Substitutions at the interface between a nanobody and a glyoxalase

The surface covered by this nanobody, on a glyoxalase from Gammaproteobacteria, consisted of strands bearing hydrophobic side chains and histidines, together with the amino-terminal segment and loops carrying a tryptophan and several charged residues.

Target sequence: MREQAENFVMHLLVEDVDAWHRHLSESGLTERFAVRMGDLVDQPWGMREFVLFDPSGVLWHIAQNI

Starting nanobody: QVQLVESGGGSVQAGGSLRLSCAASGTTSGIYMVGWFRQAPGKEREGVAALNIVSGFTYYADSVKGRFTVSLDNAKNTVYLQMNSLKPEDTALYYCAAYRLLDGDRGVGLTIDYWGQGTQVTVSA

In silico complex, binder last:
């Protein structure tokens, strides 16, 4: 089930996930760099988050407690 | 294909404990997260807890924080939900679900691909 952690997964708790998503979306990162960004989602465990694959192969969960 | 089988449900008095198991079989290498959900009669299904298989990060609904613990036995391909200090309002059918991570033309993010059949937990006053 669990793979060996050759991929890095990072979890970042923020105060305003909507502002983070907006700033990153407006920055043009996906057009200029190898960045892939998901939509904001309200997860069933009480967090609002999006995921982001950065150019180094790190997967970020950027989340706010709601 | 993945199959998820829940077990460990039963009846217990308030204050008691149960441990649920979610055993995964098949092509389990693609599972990114496992979530626990519950549904009581007449209520909507709600998320209870989740475990990121890759990072080990855990999540809990406010209603169960401090009482429930999710963990992984990777050798057995099994995720556990330890439920302590059980209350009558914890009575429900409990399900596990497997998330895949999407990274392609169909989207970026989490999706639930597989559900277990459910195991009943009944907590009497």
């Amino acid at each position: 089930m669990r793979e060996q952690a050759e991929n890095f997964v990072m979890h970042l708790l923020v105060e305003d996930v909507d502002a983070w998503h907006r700033h990153l979306s407006e920055s043009g990162l996906t057009e200029r760099f190898a960045v892939r960004m998901g939509d904001l989602v309200d997860q069933p465990w009480g967090m609002r988050e999006f995921v982001l694959f950065d150019p180094s192969g790190v997967l970020w969960h950027i989340a706010q407690n709601i | 294909q993945v199959q998820l089988v829940e077990s460990g449900g039963g009846s217990v008095q308030a204050g008691g404990s149960l441990r649920l198991s979610c055993a995964a079989s098949g092509t389990t290498s693609g599972i990114y997260m496992v979530g626990w959900f519950r549904q009581a009669p007449g209520k909507e299904r709600e998320g209870v807890a989740a475990l990121n298989i890759v990072s080990g990060f855990t999540y809990y609904a406010d209603s169960v924080k401090g009482r429930f613990t999710v963990s992984l036995d990777n050798a057995k391909n099994t995720v556990y939900l330890q439920m302590n200090s059980l209350k009558p309002e914890d009575t429900a059918l409990y399900y596990c679900a497997a998330y895949r991570l999407l990274d392609g033309d169909r989207g970026v993010g989490l999706t639930i691909d597989y559900w277990g059949q459910g195991t009943q937990v009944t907590v009497s006053a």

Residues were numbered sequentially along each chain, not by an antibody scheme. Each design was made from, and compared with, the best one so far, termed the reference. All structures, and all judgements of whether a substitution strengthened, weakened or maintained binding, were computed rather than measured.

Design 1. Aspartate in place of Ser29 in CDR1 and tyrosine in place of Leu101 in CDR3: predicted binding deteriorated versus the starting nanobody. Ser29 had only grazed target Met1 and Glu3, whereas Leu101 had rested against target Phe53 and Leu59. A larger, more polar ring may have suited that hydrophobic patch poorly, but the complex could not be modelled reliably and either substitution could have been responsible.

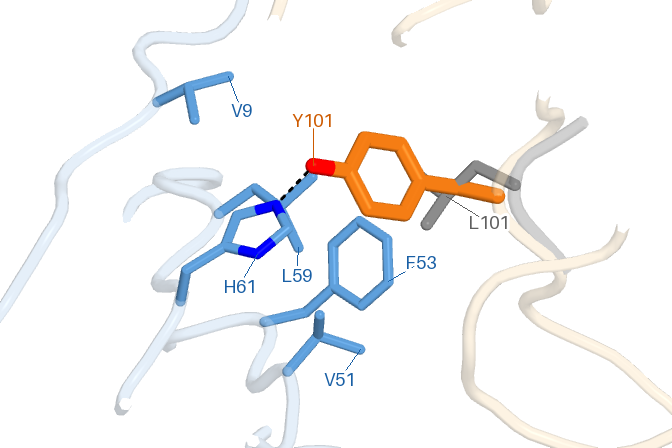
Tyrosine in place of Leu101 near target Val51, Phe53 and Leu59, with the old side chain gray, the new one orange and target residues blue. Dashes in these pictures mark polar contacts in a single prediction; some don't hold up in repeat predictions, and the text doesn't count them.

Design 2. Following the introduction of lysine in place of Tyr59 in CDR2 and isoleucine in place of Gly109 in CDR3, the target was predicted to be bound far worse than by the reference. Tyr59 had hydrogen-bonded to target His11 and lain against target Trp45 and Met47, a double role that a flexible, charged lysine was unlikely to fill. Gly109 had sat just within reach of target Val51, where there may have been little room for isoleucine. No dependable structure was available to test either explanation.

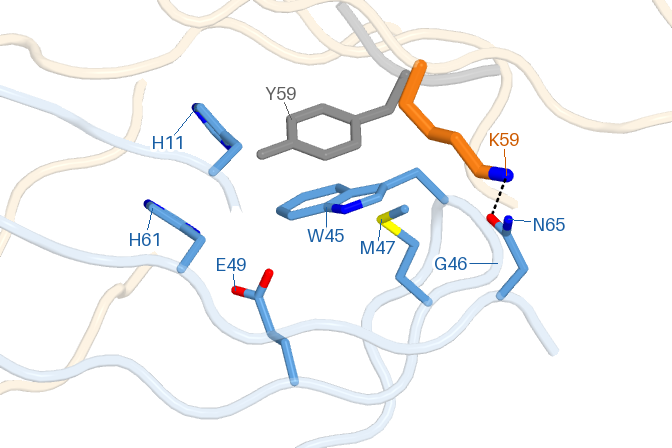
Lysine in place of Tyr59, with target His11, Trp45 and Met47.

Design 3. With phenylalanine in place of Leu101, the nanobody was predicted to grip the target less well. The ring kept the contacts with target Phe53 and Leu59 and added target Val51, while binder Tyr32 reached target Val9. However, binder Leu72 and Asp103 lost their packing against target Arg2 and Arg36, respectively. The extra bulk may have unsettled the wider interface, a reading also consistent with the tyrosine tried earlier.

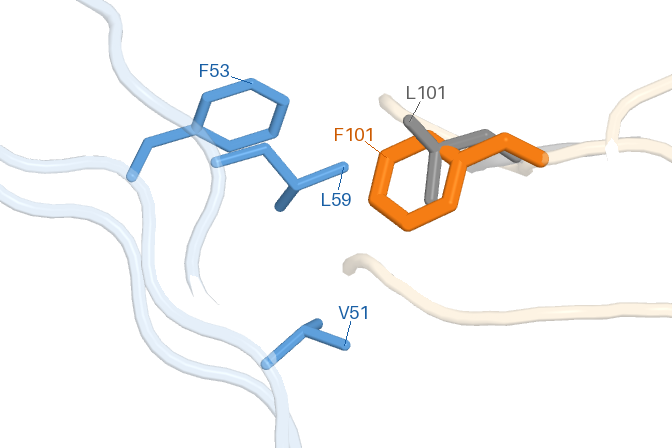
Phenylalanine in place of Leu101, with target Val51, Phe53 and Leu59.

Design 4. Arginine in place of Val54 and histidine in place of Phe57, both in CDR2: computed binding improved, and this design became the reference. Arg54 preserved valine's contact with target Val9 and extended to target Glu6, forming a salt bridge. His57 lay against target His11 as phenylalanine had, while binder Leu72 and Val79 parted from target Arg2 and Met1, respectively. The new charge pair was a plausible source of the gain, although neither substitution was tested alone.

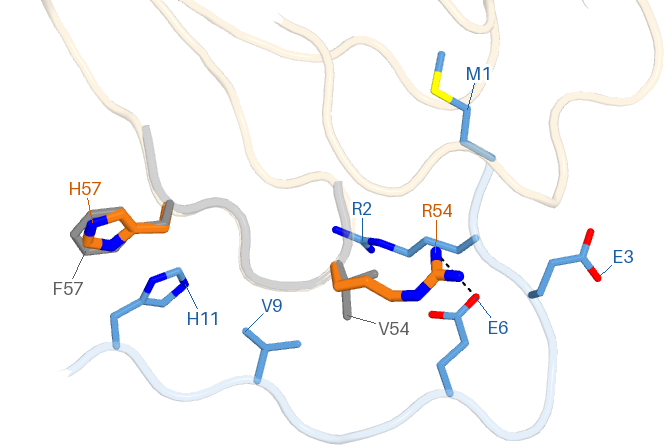
Arginine in place of Val54 and histidine in place of Phe57, with target Glu6, Val9 and His11.

Design 5. Following the introduction of serine in place of Gly30 in CDR1 and methionine in place of Leu110 in CDR3, the target was expected to be bound better than by the reference. Position 30 made no lasting target contact before or after. Leu110 had merely brushed target Gln43, Glu49 and His61, whereas Met110 settled against His61. The longer, unbranched chain may have reached the ring more easily, though an effect of serine on loop shape remained possible. Both substitutions were carried forward.

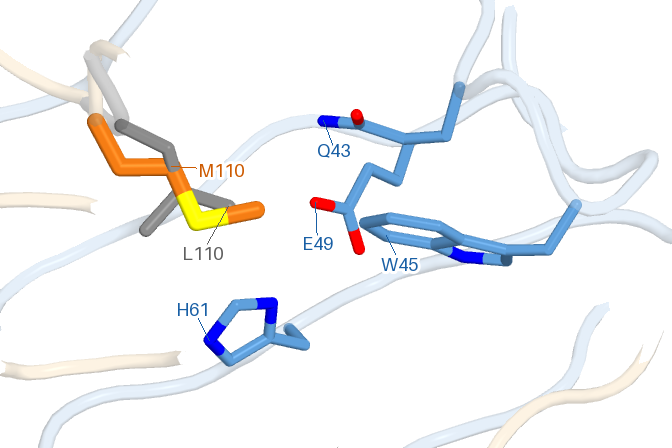
Methionine in place of Leu110, with target Gln43, Trp45, Glu49 and His61.

Design 6. With valine in place of Ile53 in CDR2 and isoleucine in place of Val108 in CDR3, the modelled grip on the target weakened. Val53 still touched target Met1 and Arg2 but lacked the backbone hydrogen bond to Arg2. Ile108 retained target Met37 and Phe53 while exchanging target Arg36 and Gly38 for Val51, and binder Leu101 lost target Phe53. The larger residue at 108 may have rearranged CDR3 packing, but its share of the loss was unresolved.

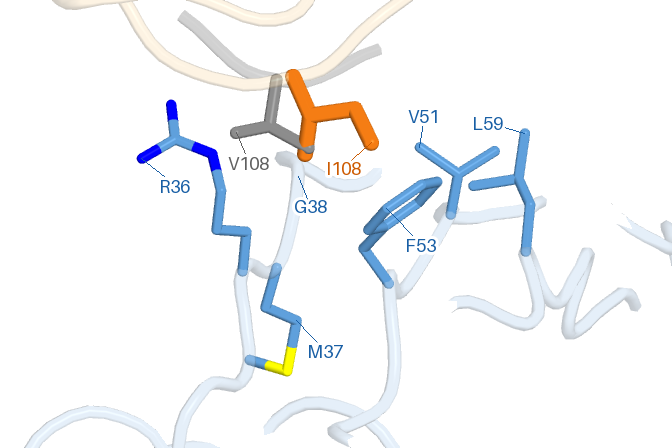
Isoleucine in place of Val108, with target Arg36, Met37, Gly38, Val51 and Phe53.

Design 7. Asparagine in place of Asp103 in CDR3: predicted binding held about steady, and the reference was retained. The salt bridge to target Arg36 gave way to a hydrogen bond, contact with target Phe53 persisted, and binder Ile53 lost its backbone hydrogen bond to target Arg2. A neutral polar partner therefore appeared sufficient for target Arg36.

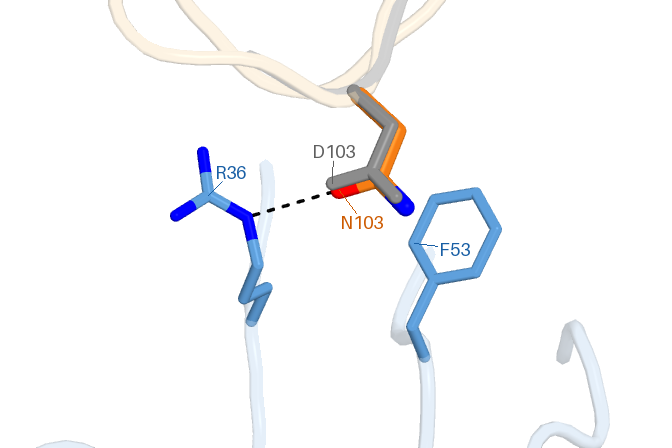
Asparagine in place of Asp103, with target Arg36 and Phe53.

Design 8. Following the introduction of tyrosine in place of Arg54 and methionine in place of Tyr59, the target was predicted to be bound much more weakly. Tyr54 kept target Val9 but gave up the packing and salt bridge with target Glu6. Met59 kept target Trp45 but lost target Met47 and the hydrogen bond to target His11. New contacts from binder Thr28, Asn77 and Val79 to target Met1 apparently did not offset these losses, or the separation of binder Leu101 from target Phe53.

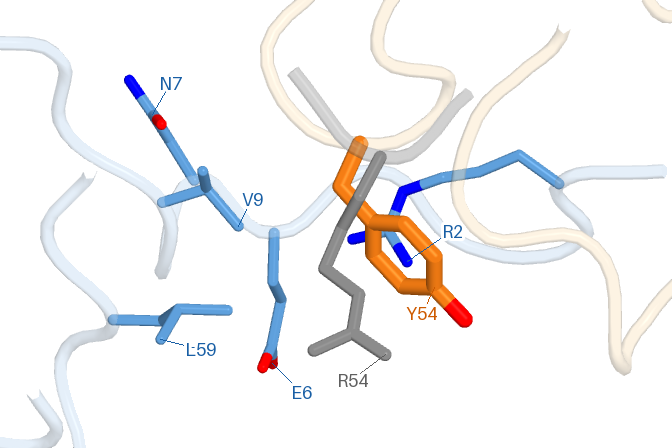
Tyrosine in place of Arg54, with target Glu6, Asn7 and Val9.

Design 9. With leucine in place of Ile53, the nanobody was computed to grip the target about as well as the reference, which was kept. Leu53 maintained the backbone hydrogen bond to target Arg2 but no longer nestled against that residue or target Met1. Binder Arg54 also lost its packing and salt bridge with target Glu6. These contacts did not explain the unchanged outcome, which suggested that the bridge was not indispensable.

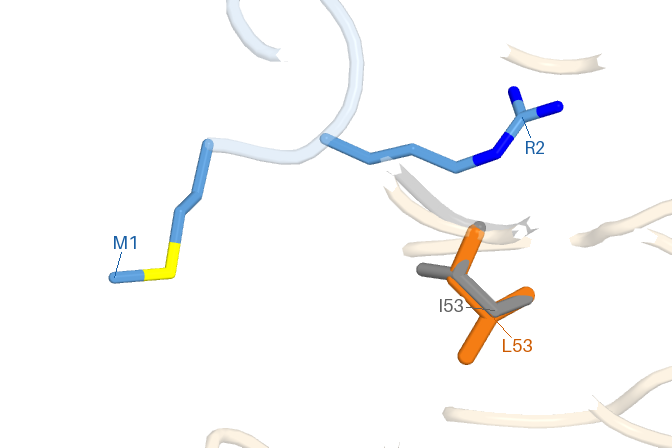
Leucine in place of Ile53, with target Met1 and Arg2.

Design 10. Phenylalanine in place of Ile31 in CDR1 and isoleucine in place of Ser55 in CDR2: modelled binding deteriorated versus the reference. Position 31 stayed against target Met1. Ile55 touched target Val9 and His11 but could not reproduce serine's hydrogen bond to the histidine. Binder Arg54 traded its salt bridge for a hydrogen bond to the backbone of target Asn7, while binder Val79 and Met110 gained target Met1 and Glu49, respectively. The lost polar interactions may have outweighed the added packing.

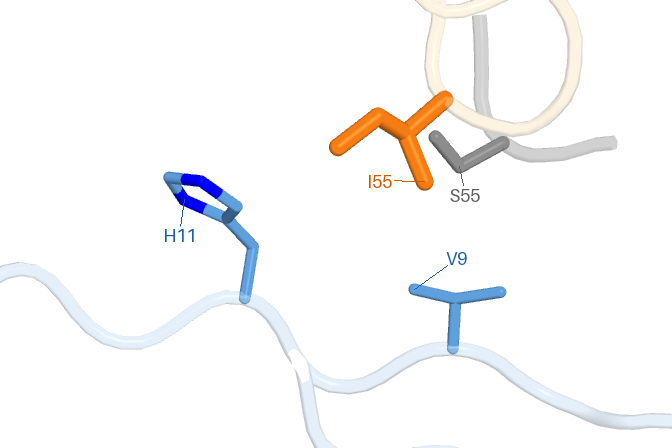
Isoleucine in place of Ser55, with target Val9 and His11.

Design 11. Following the introduction of leucine in place of Ser29 and lysine in place of Arg54, the target was expected to be bound far worse. Leu29 found no stable partner where serine had skimmed the target. Lys54 kept target Val9 but, despite its positive charge, did not engage target Glu6, perhaps because it lacked arginine's reach and broad guanidinium group. Binder Ile53 also lost its packing and hydrogen bond with target Arg2, and binder Leu72 left target Met1.

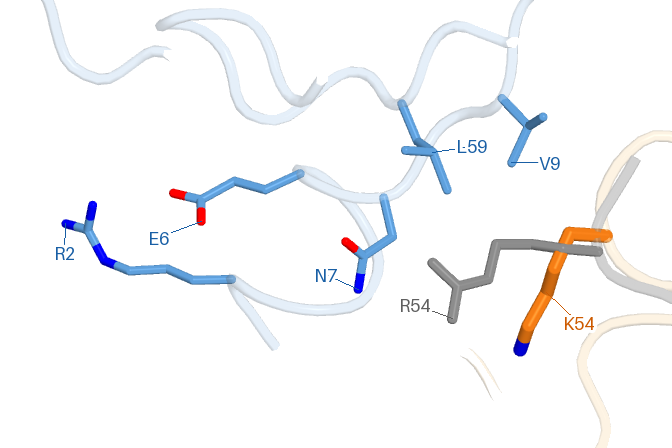
Lysine in place of Arg54, with target Arg2, Glu6 and Val9.

Design 12. With lysine in place of Asn52 in CDR2 and asparagine in place of Arg54, the predicted grip was far weaker. Asn52 had lightly touched target Arg2, Val9, His11 and His61, surroundings that might have crowded or repelled a long cation. Asn54, being short and neutral, could not form arginine's salt bridge with target Glu6. The placement of this nanobody was too uncertain to establish its contacts.

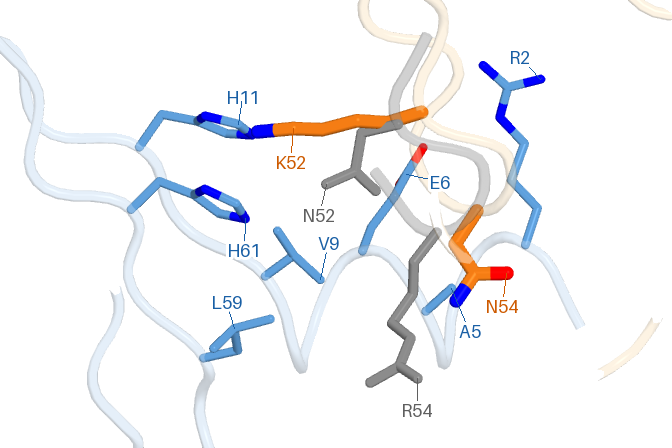
Lysine in place of Asn52 and asparagine in place of Arg54, with target Arg2, Glu6, Val9, His11 and His61.

Design 13. Leucine in place of Met33 in CDR1: predicted binding improved over the reference, and the substitution was carried forward. Both side chains lay against target Trp45, so the contacts alone did not explain the gain. The shorter, less flexible leucine may have fitted the indole ring more snugly.

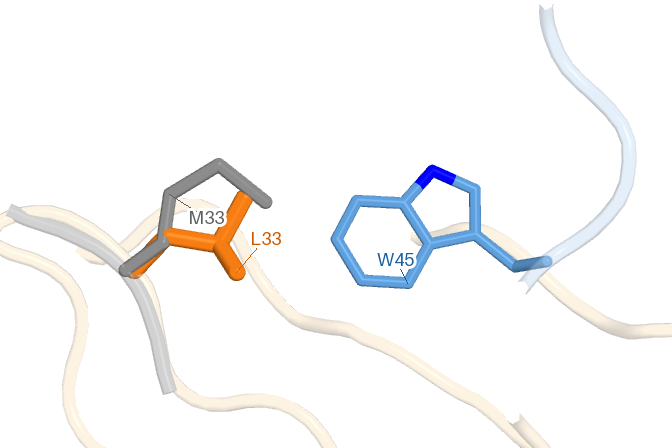
Leucine in place of Met33, with target Trp45.

Design 14. Following the introduction of phenylalanine in place of Leu33, the target was predicted to be bound far worse than by the new reference. Leucine had rested on target Trp45, but no trustworthy arrangement emerged for the variant. Since all three residues tried here were hydrophobic, shape was the likely difficulty, with too little space for a rigid ring.

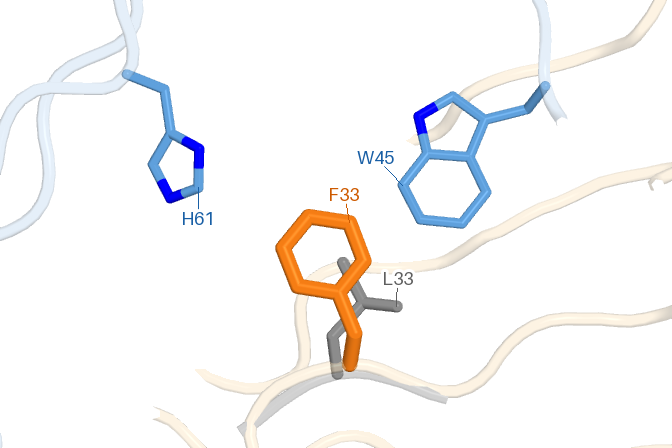
Phenylalanine in place of Leu33, with target Trp45 and His61.

Design 15. With asparagine in place of Arg54 and threonine in place of Ser55, the nanobody was expected to grip the target much less well. In the reference, Arg54 hydrogen-bonded to target Asn7 besides engaging target Glu6 and Val9, a span probably beyond asparagine. Threonine retained a hydroxyl, but its methyl group might have crowded serine's site at target Val9 and His11. The new contacts could not be assigned with confidence.

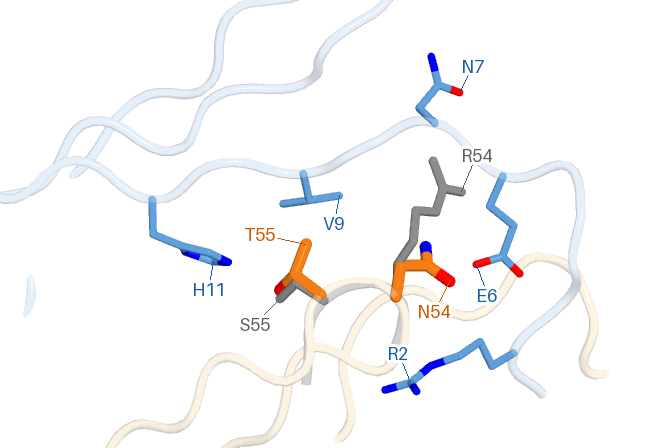
Asparagine in place of Arg54 and threonine in place of Ser55, laid onto the reference pose, with target Glu6, Asn7, Val9 and His11.

Design 16. Asparagine in place of Tyr59 and methionine in place of Leu102 in CDR3: computed binding deteriorated sharply. Leu102 had made only glancing contact with target Phe53, whereas Tyr59 had linked target His11, Trp45 and Met47. Removal of the tyrosine seemed the likelier cause, although it was not isolated and the resulting complex was poorly defined.

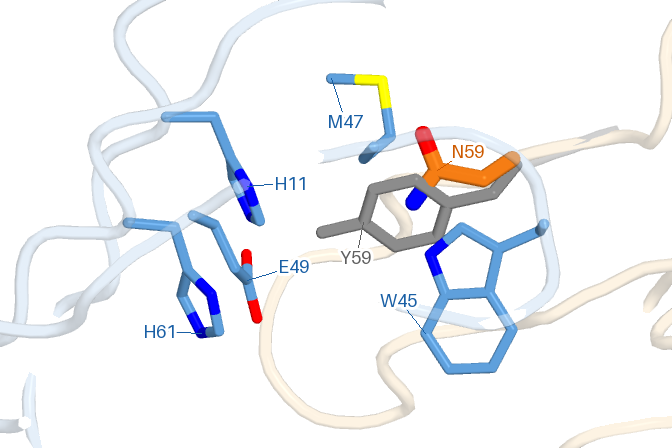
Asparagine in place of Tyr59, laid onto the reference pose, with target His11, Trp45 and Met47.

Design 17. Following the introduction of glutamine in place of Tyr32 and phenylalanine in place of Leu33, both in CDR1, the target was predicted to be bound far more weakly. Tyr32 had leaned on target Leu59 and His61 and hydrogen-bonded to the latter, while Leu33 had met target Trp45. No reliable model of the variant was obtained. Because Phe33 alone had caused a large predicted loss, the cost of glutamine remained unknown.

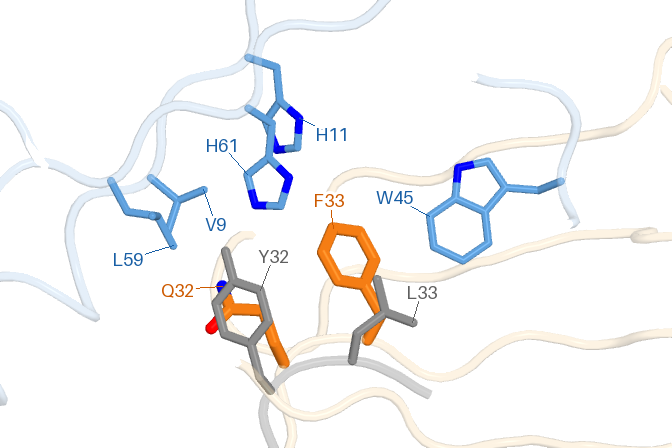
Glutamine in place of Tyr32 and phenylalanine in place of Leu33, with target Trp45, Leu59 and His61.

Design 18. With tyrosine in place of Arg54 and glutamate in place of Asp103, the modelled grip was far worse. Tyrosine removed the charge that had paired with target Glu6. Glutamate kept aspartate's charge, but its extra length may have altered the fit at target Arg36 and Phe53. Neither effect could be checked, as the binding geometry was uncertain.

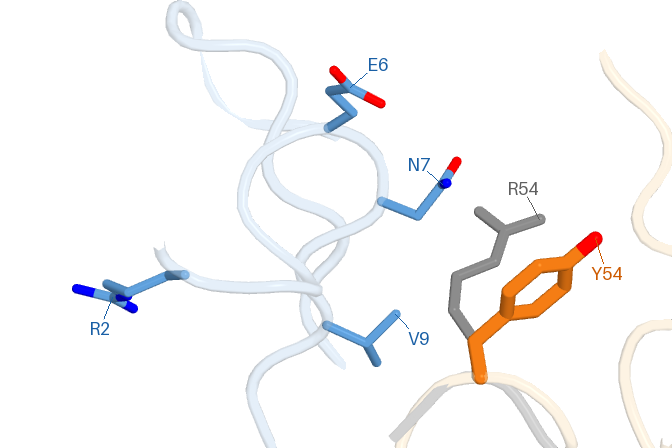
Tyrosine in place of Arg54, with target Arg2, Glu6, Asn7 and Val9.

Design 13 was the best overall, with a confidently modelled interface and far better predicted binding than the starting nanobody. Its accumulated substitutions were Ser30, Leu33, Arg54, His57 and Met110.

Final nanobody: QVQLVESGGGSVQAGGSLRLSCAASGTTSSIYLVGWFRQAPGKEREGVAALNIRSGHTYYADSVKGRFTVSLDNAKNTVYLQMNSLKPEDTALYYCAAYRLLDGDRGVGMTIDYWGQGTQVTVSA

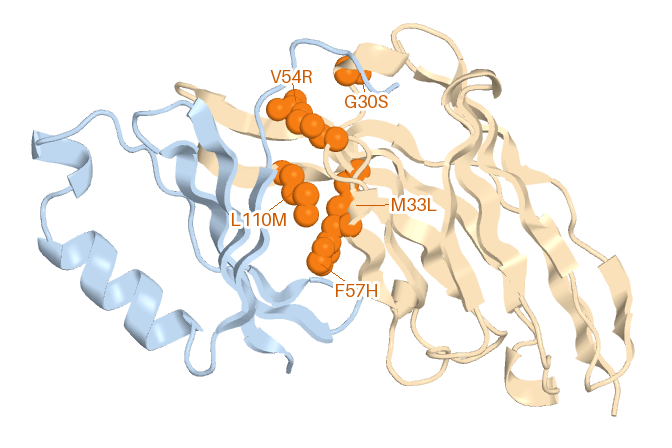
The final complex, with the target pale blue, the nanobody pale orange and the side chains that differ from the start as orange spheres.

Against this target, the predictions favored hydrophobic side chains of moderate size. Leucine was preferred at binder position 33, against target Trp45, and at 101, against target Phe53 and Leu59, with aromatic rings disfavored at both. Binder Val108 on the target Arg36 to Gly38 loop and binder Met110 on target Trp45 and His61 extended this packing, although their support came from paired substitutions.

With the same reservation, the predictions favored binder residues that combined packing with a polar interaction: Arg54 at target Glu6, Asn7 and Val9, a small Ser55 at target Val9 and His11, and Tyr59 across target His11, Trp45 and Met47. Binder Tyr32 played a similar role at target His61. Every design that replaced Arg54 or Tyr59 was predicted to bind far worse, even when lysine preserved the arginine's charge. Leucine at 53 and asparagine at 103 were tolerated, whereas the changes to avoid were the loss of Arg54 or Tyr59 and added bulk at binder positions 33, 101 and probably 55.